# Refining a nanobody against an archaeal DUF234 domain

The surface in question belongs to a DUF234 domain-containing protein from Euryarchaeota. It is a largely hydrophobic stretch of β-strands, bordered by helical segments and the chain's C-terminal tail, and the binder covering it is a 114-residue nanobody. Every structure and outcome here comes from a structural model, so the effects are likely but unmeasured predictions.

Target sequence: MGRWWHKGEEIDIVALNKETREIAIFECKWSRVDEKRAERILDSLKNKAPLLKWYNGKRKEYYGVVGKTIEGKENLREKGYLVFDLKDLESVSF

Starting nanobody: QVQLVESGGGLVQAGGSLRLSCAASGSISIINIMGWYRQAPGKQRELVAAIFPLGGIKYADSVKGRFTLSRDNAKNTVYLQMNSLKPEDTAVYYCNVLSIRRYWGQGTQVTVSS

Structure prediction before any mutation:
Amino acid sequence: MGRWWHKGEEIDIVALNKETREIAIFECKWSRVDEKRAERILDSLKNKAPLLKWYNGKRKEYYGVVGKTIEGKENLREKGYLVFDLKDLESVSF
Amino acid sequence: QVQLVESGGGLVQAGGSLRLSCAASGSISIINIMGWYRQAPGKQRELVAAIFPLGGIKYADSVKGRFTLSRDNAKNTVYLQMNSLKPEDTAVYYCNVLSIRRYWGQGTQVTVSS
């Protein structure tokens, strides 16, 4: 897991699993993030993903945001995004 | 499909130690929140400790200084070292993983006798 930089582009976190050919690409915003801002961040990550040259077209890609609070997490998760905030530690449904 | 396998529970005298482990298998993102919750009879399931993808760890106030959470990312496994155990720590301990979905283990009983 590490920070990535290429040709003026930055990604806060890139994580790889070589056995499963999975890649996860994250932005960290340690602040309040409303849903519209989260979507813009996630769209930006999707546009940057092709620049990471590692099994392109033959890998499973995940995009995510980690923040202090993130609004609209359920809707974002329904779209397949990885979104995490501090409230996730308090949310327990049985 | 994700499967969580918990181990390390049991009966221990007050002041003793236990180490819980939870191994996650199946189709799970390598980026997740992993941790432990516990539930005593008649109470709600409560957070014990969890580790964020970026390495931040949150502990419940009642266990700070006594419990230590760690993660082995290569094995998708979390460990909970429980020291200075008290009777009020008696509960079923559940492993939890949050990625796109939230997954729960079957639970492991921890019983602390006085």

Residues are numbered sequentially along each chain, not by an antibody scheme. At the start, the nanobody's CDR1 and CDR2 loops lie over the strands, around target Ala15, Phe26 and Phe84. CDR3 reaches target Arg77 and Asp88, while the framework meets target Leu89, Val92 and Phe94. Each trial alters the nanobody and is compared with the incumbent, the best design so far.

Trial 1. Ala50Tyr enlarges a small CDR2 residue that only grazes target Leu89. With the change in place, predicted binding falls, and the starting design remains the incumbent. The variant cannot be placed reliably on the target, so its contacts are unknown. A tyrosine ring may be too bulky for the space beside Leu89.

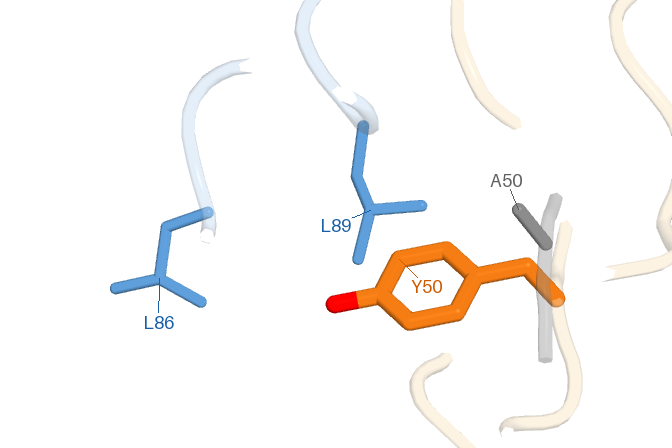
Ala50Tyr near target Leu86 and Leu89, with the old side chain in gray, the new one in orange and target residues in blue. The close-ups each come from a single predicted structure, whose polar contacts are dashed; the text goes by what most predictions agree on, which may be fewer bonds.

Trial 2. Leu54Ala shortens a CDR2 side chain that rests against target Ile13, Cys28 and Val66, while Arg102Leu replaces a CDR3 residue hydrogen-bonded to the backbone of target Asp88. The predicted consequence is weakened binding, and both changes are dropped. No dependable pose emerges. Lost hydrophobic contact, a lost hydrogen bond or both could be responsible.

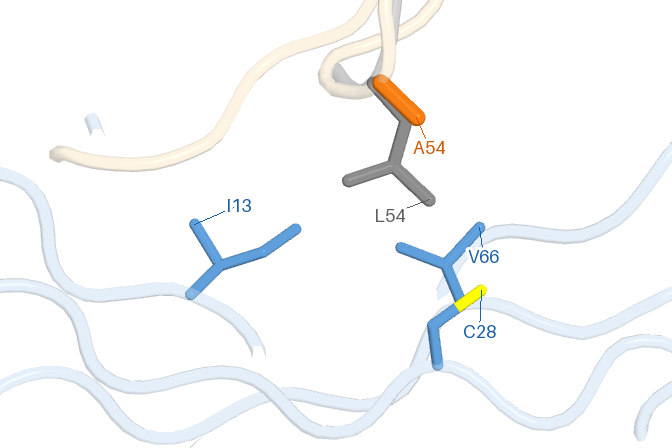
Leu54Ala near target Ile13, Cys28 and Val66, with the variant laid onto the earlier design's pose.

Trial 3. Leu54Val trims the same CDR2 residue less severely, and Leu98Ala shortens a CDR3 residue lying against target Arg77, Phe84 and Asp88. Should the binder carry both, its affinity is expected to fall, so the incumbent stays. The pose is again uncertain. Both changes remove nonpolar bulk, a plausible cause, though their effects cannot be separated.

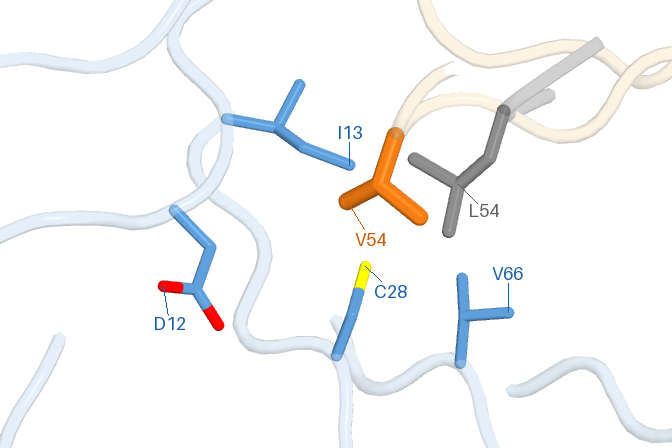
Leu54Val near target Asp12, Ile13, Cys28 and Val66.

Trial 4. Ile31Phe puts an aromatic ring in CDR1, where isoleucine touches target Ala15, Ala24 and Phe26. Engineered into the incumbent, the change preserves predicted binding and is not adopted. The ring meets the same partners, suggesting that this patch accepts extra bulk without rewarding it. A new backbone hydrogen bond between binder Arg45 and target Val92 brings no evident net gain.

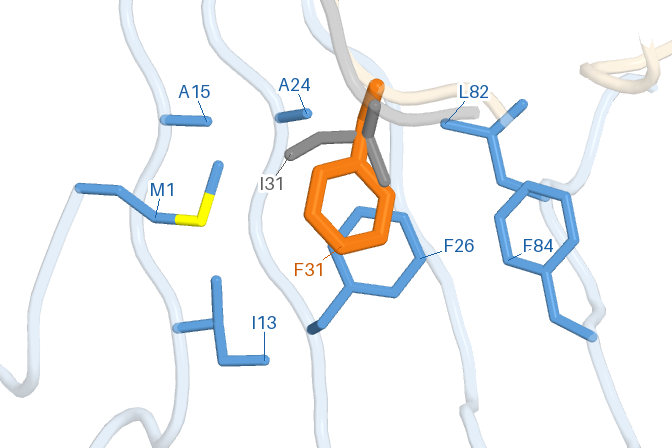
Ile31Phe among target residues including Ala15, Ala24 and Phe26.

Trial 5. Ile30Leu moves the branch point of a CDR1 side chain that contacts target Ala15, Leu16 and Asn17. The modelled interface is plausibly as stable as before, and the incumbent stands. Leucine also reaches target Glu22, Ile23 and Ala24, while binder Ile31 loses touch with Ala15. These similarly sized hydrophobes appear interchangeable here.

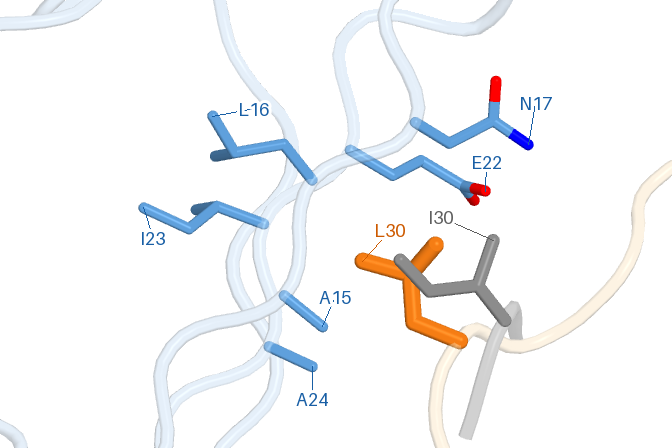
Ile30Leu beside target Ala15 to Asn17 and Glu22 to Ala24.

Trial 6. Arg102Thr changes only the CDR3 arginine that bonds to the backbone of target Asp88. With threonine in place, computed binding falls, and arginine is retained. The model finds no convincing arrangement for the complex. Threonine probably lacks the reach to make that bond, and the leucine of trial 2 has no side-chain donor at all.

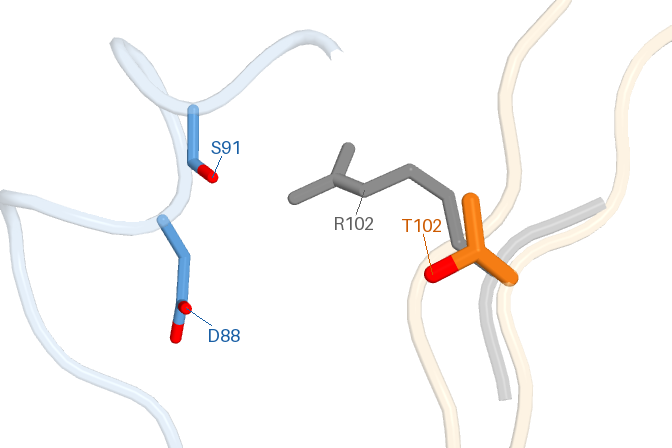
Arg102Thr near target Asp88 and Ser91, with the variant laid onto the earlier design's pose.

Trial 7. Ser29Thr adds a methyl group to a CDR1 residue that leans on target Tyr62. The consequence is strengthened binding in the model, and this variant becomes the incumbent. Threonine keeps the Tyr62 contact and also meets target Leu82. The methyl likely supplies nonpolar surface for that leucine without sacrificing the hydroxyl.

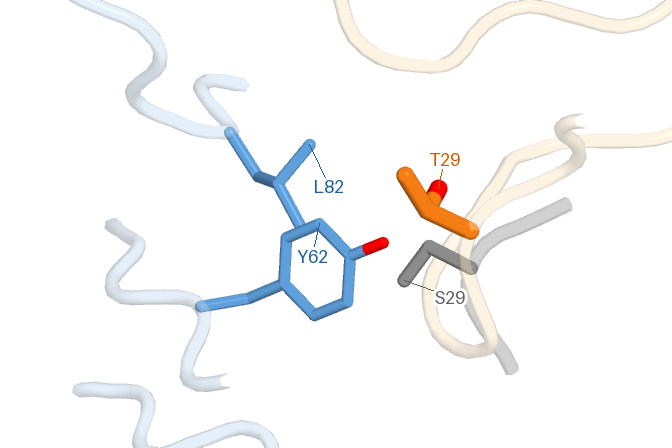
Ser29Thr with target Tyr62 and Leu82.

Trial 8. Ile30Phe and Leu54Phe introduce rings into CDR1 and CDR2. In the current incumbent, Ile30 spans target Ala15 to Asn17 and Glu22 to Ala24, and Leu54 touches target Ile13 and Cys28. Should the binder carry both changes, its predicted affinity rises sharply, making this the new incumbent. Phe30 keeps the isoleucine's partners and adds target Tyr62. Phe54 keeps Ile13 and exchanges Cys28 for target Met1, Phe26 and Val66. The rings probably cover the hydrophobic strands more fully, outweighing a lost hydrogen bond from binder Tyr37 to target Leu89, but neither can be credited alone.

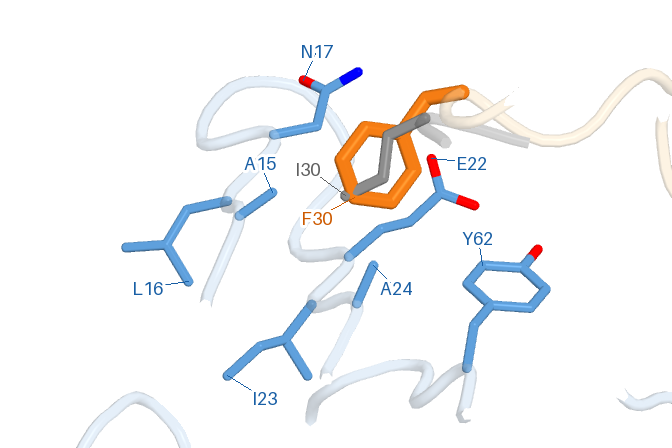
Ile30Phe with target Ala15 to Asn17, Glu22 to Ala24 and Tyr62.

Trial 9. Ile100Glu brings a negative charge to a CDR3 position that contacts target Arg77 and Gly80. Engineered into the incumbent, it is predicted to loosen binding and is discarded. Glutamate merely brushes target Arg77 and Leu82, and binder Leu98 loses its own contact with Arg77. A nearby arginine does not guarantee a salt bridge, and the carboxylate seems a poor exchange for isoleucine's packing.

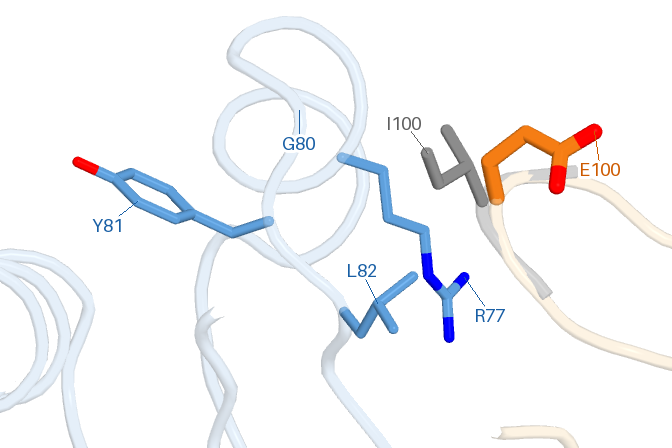
Ile100Glu near target Arg77, Gly80, Tyr81 and Leu82.

Trial 10. Phe52Ile removes a CDR2 ring that touches target Trp30, Val66, Phe84, Asp85 and Leu89. The interface is plausibly as stable as before, according to the model, and Phe52 stays. Isoleucine retains only the Leu89 contact. The contacts do not explain why so large a loss costs so little.

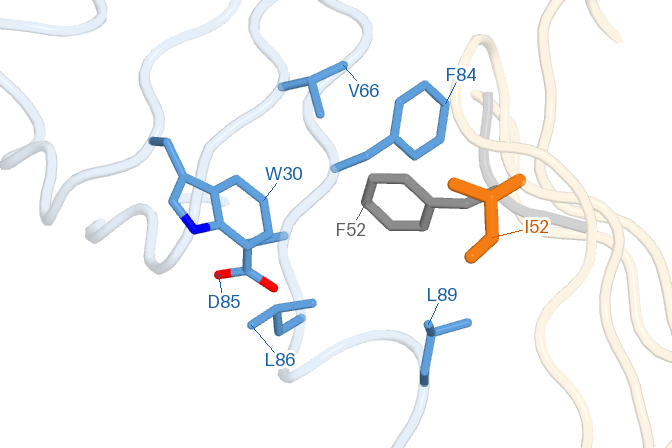
Phe52Ile among target Trp30, Val66, Phe84, Asp85 and Leu89.

Trial 11. Ile31Phe returns, at a position now touching target Ala24 and Phe26, together with Pro53Val, which replaces a CDR2 proline seated against target Phe84. With the pair in place, predicted binding falls steeply, and neither is kept. Phe31 adds target Ala15 and Phe84, but Val53 makes no lasting contact, and binder Phe52 loses target Val66, Phe84 and Asp85. The disruption appears to center on CDR2, although the pair alone cannot establish its cause.

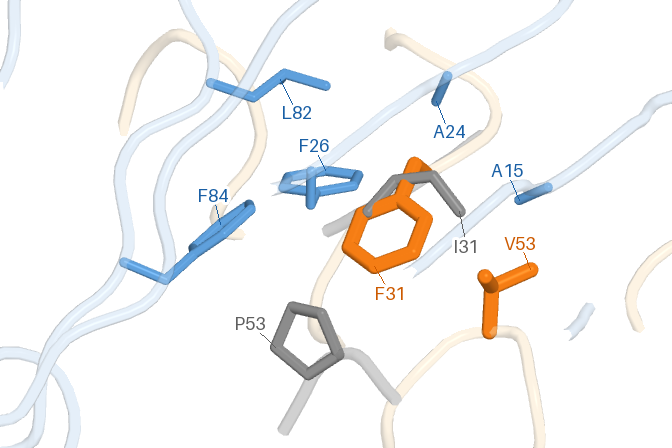
Ile31Phe and Pro53Val near target Ala15, Ala24, Phe26 and Phe84.

Trial 12. Pro53Val is now made alone, again replacing the proline against target Phe84. The computed consequence is greatly weakened binding, leaving the incumbent unchanged. Valine again fails to engage the target, binder Phe52 loses target Val66 and Asp85, and binder Ile33 loses target Leu89. This change could therefore account for trial 11. Proline restricts the backbone, so it probably shapes CDR2 as well as contacting Phe84.

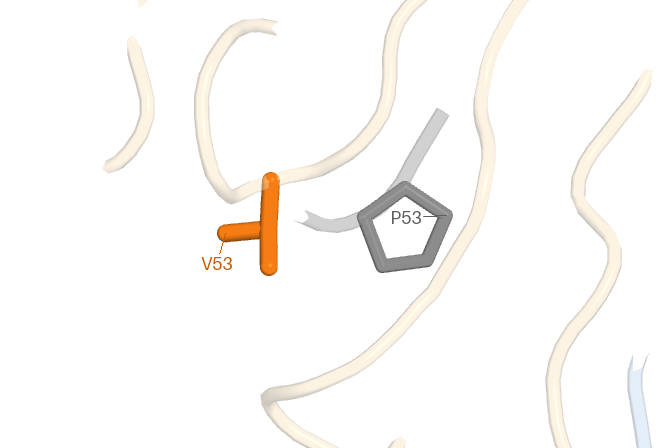
Pro53Val, with the old binder laid onto the new pose and no target residue near enough to draw.

Trial 13. Phe30Pro replaces the CDR1 ring that covers target Ala15 to Asn17, Glu22 to Ala24 and Tyr62. Should the binder carry proline here, its affinity is predicted to hold steady, and Phe30 is kept. Proline touches only Tyr62, while binder Ile33 gains target Asp88. The contacts do not account for this tolerance; perhaps a stiffer loop compensates for the lost packing.

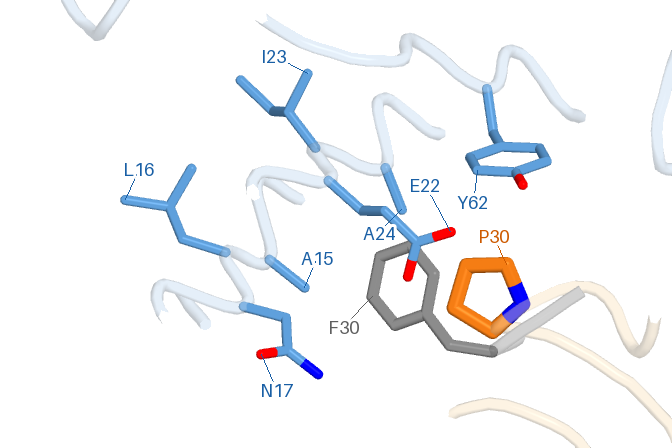
Phe30Pro beside target Ala15 to Asn17, Glu22 to Ala24 and Tyr62.

Trial 14. Phe30Ile restores the original residue over that same patch, and Ile100Arg puts a positive charge at the position touching target Arg77 and Gly80. Engineered into the incumbent, the pair loosens modelled binding and is set aside. Ile30 contacts only target Glu22, and binder Thr29 loses target Leu82. Arg100 hydrogen-bonds to the Gly80 backbone and lies against Leu82. Poorer CDR1 packing may outweigh that bond, or the new charge may sit badly near Arg77.

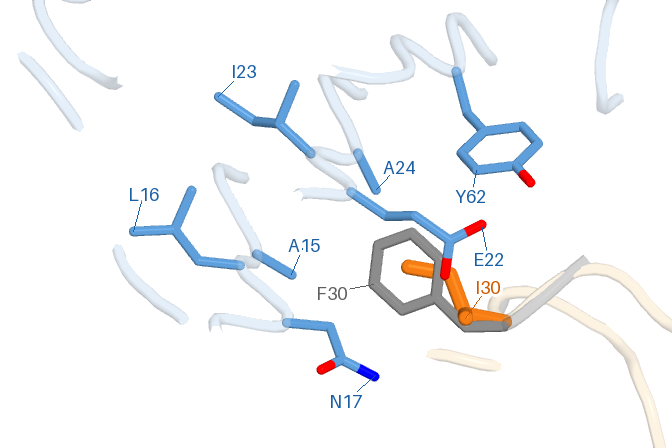
Phe30Ile with target Ala15 to Asn17, Glu22 to Ala24 and Tyr62.

Trial 15. Leu98Ile reshapes the CDR3 side chain that meets target Arg77, Phe84 and Asp88. The predicted interface is plausibly more stable, and the variant takes over as incumbent. Isoleucine keeps Phe84 and Asp88 but gives up Arg77. Elsewhere, binder Ile33 gains Asp88 and binder Gln44 gains target Ser91. A side chain branched closer to the backbone may let the nanobody settle better against the target's C-terminal region.

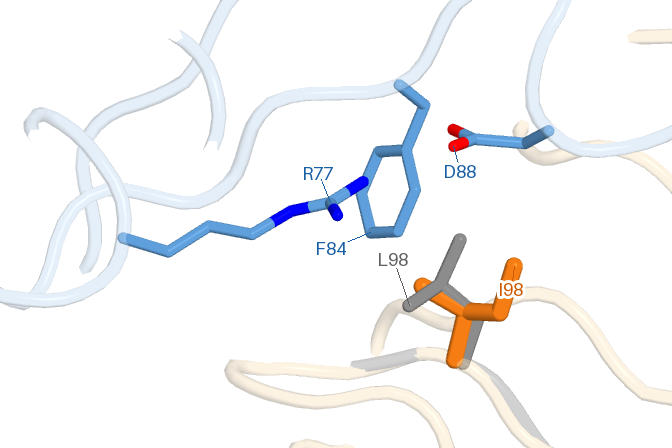
Leu98Ile with target Arg77, Phe84 and Asp88.

Trial 16. Phe30Thr puts a small polar residue in place of the ring spanning target Ala15 to Asn17, Glu22 to Ala24 and Tyr62. With threonine in place, computed binding falls sharply, and the incumbent stays. Thr30 only skims target Asn17 and Glu22, and binder Thr29, Ile33 and Gln44 lose target Leu82, Leu89 and Ser91, respectively. Threonine offers neither phenylalanine's area nor proline's rigidity, which may let the wider interface slip.

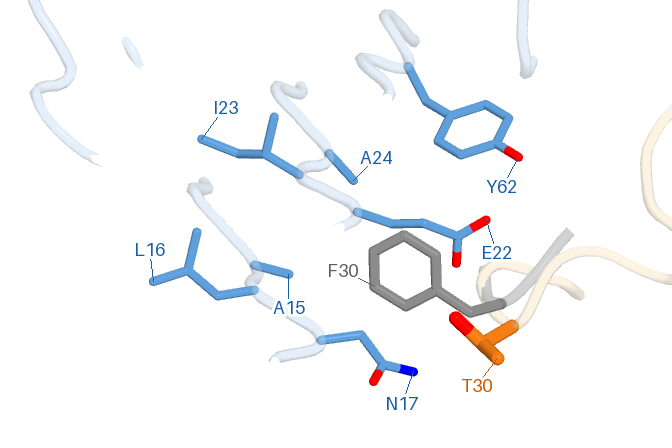
Phe30Thr near target Ala15 to Asn17, Glu22 to Ala24 and Tyr62.

Trial 17. Phe30Ala cuts the same ring, with its broad strand contacts, back to a methyl group. The predicted consequence is much weaker binding, so Phe30 remains. Alanine has no persistent partner, and binder Thr29 again loses target Leu82. Since alanine is nonpolar, threonine's hydroxyl is unlikely to be the whole explanation for trial 16.

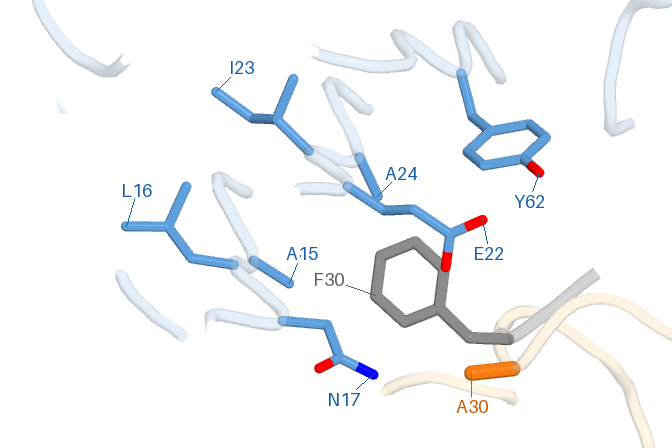
Phe30Ala near target Ala15 to Asn17, Glu22 to Ala24 and Tyr62.

Trial 18. Phe30Ser replaces that ring with serine, while Ser99Ala alters a CDR3 residue in faint contact with target Arg77, Leu82 and Phe84. Should the binder carry both, its affinity is expected to drop substantially, and neither is adopted. Ser30 only grazes target Met1, Asn17 and Glu22, Ala99 keeps the same faint contacts, and binder Thr29 loses target Leu82. The two preceding trials make position 30 the likelier cause, though Ser99Ala is never tested alone.

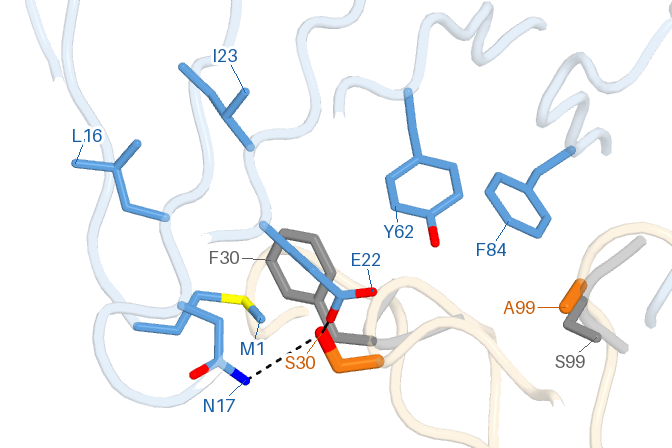
Phe30Ser and Ser99Ala, with target residues including Asn17, Glu22, Tyr62 and Phe84.

The best design overall is the incumbent from trial 15, which carries Ser29Thr, Ile30Phe, Leu54Phe and Leu98Ile. Its interface is modelled with confidence, and it is predicted to bind far better than the starting nanobody.

Final nanobody: QVQLVESGGGLVQAGGSLRLSCAASGSITFINIMGWYRQAPGKQRELVAAIFPFGGIKYADSVKGRFTLSRDNAKNTVYLQMNSLKPEDTAVYYCNVISIRRYWGQGTQVTVSS

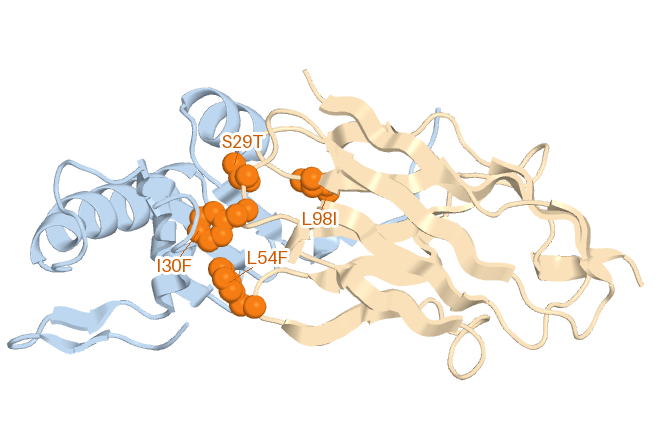
The whole final complex, with the target in pale blue, the binder in pale orange and side chains that differ from the start as orange spheres.

For this target, the predictions favor broad hydrophobic coverage of the strands. In the binder, that means phenylalanine at 30, reaching from target Ala15 to Tyr62, and phenylalanine at 54, against target Ile13, Phe26 and Val66, although the benefit at 54 is never isolated. Threonine at 29 suits target Tyr62 and Leu82, while proline at 53 and isoleucine at 98 suit target Phe84. Arginine at 102 supplies a hydrogen bond to the target's Asp88 backbone. The framework covers the C-terminal region, with binder Tyr37, Gln44 and Arg45 making hydrogen bonds and Trp104 lying against target Val92 and Phe94. Binder positions 31 and 52 each tolerate the exchange tried between isoleucine and phenylalanine.

The predictions disfavor tyrosine at binder position 50, valine at 53, glutamate at 100 and threonine at 102. Shortening 54 or 98, or placing arginine at 100, also looks unfavorable, but only on the evidence of paired changes. At position 30 they argue strongly against small side chains, with rigid proline the one tolerated exception.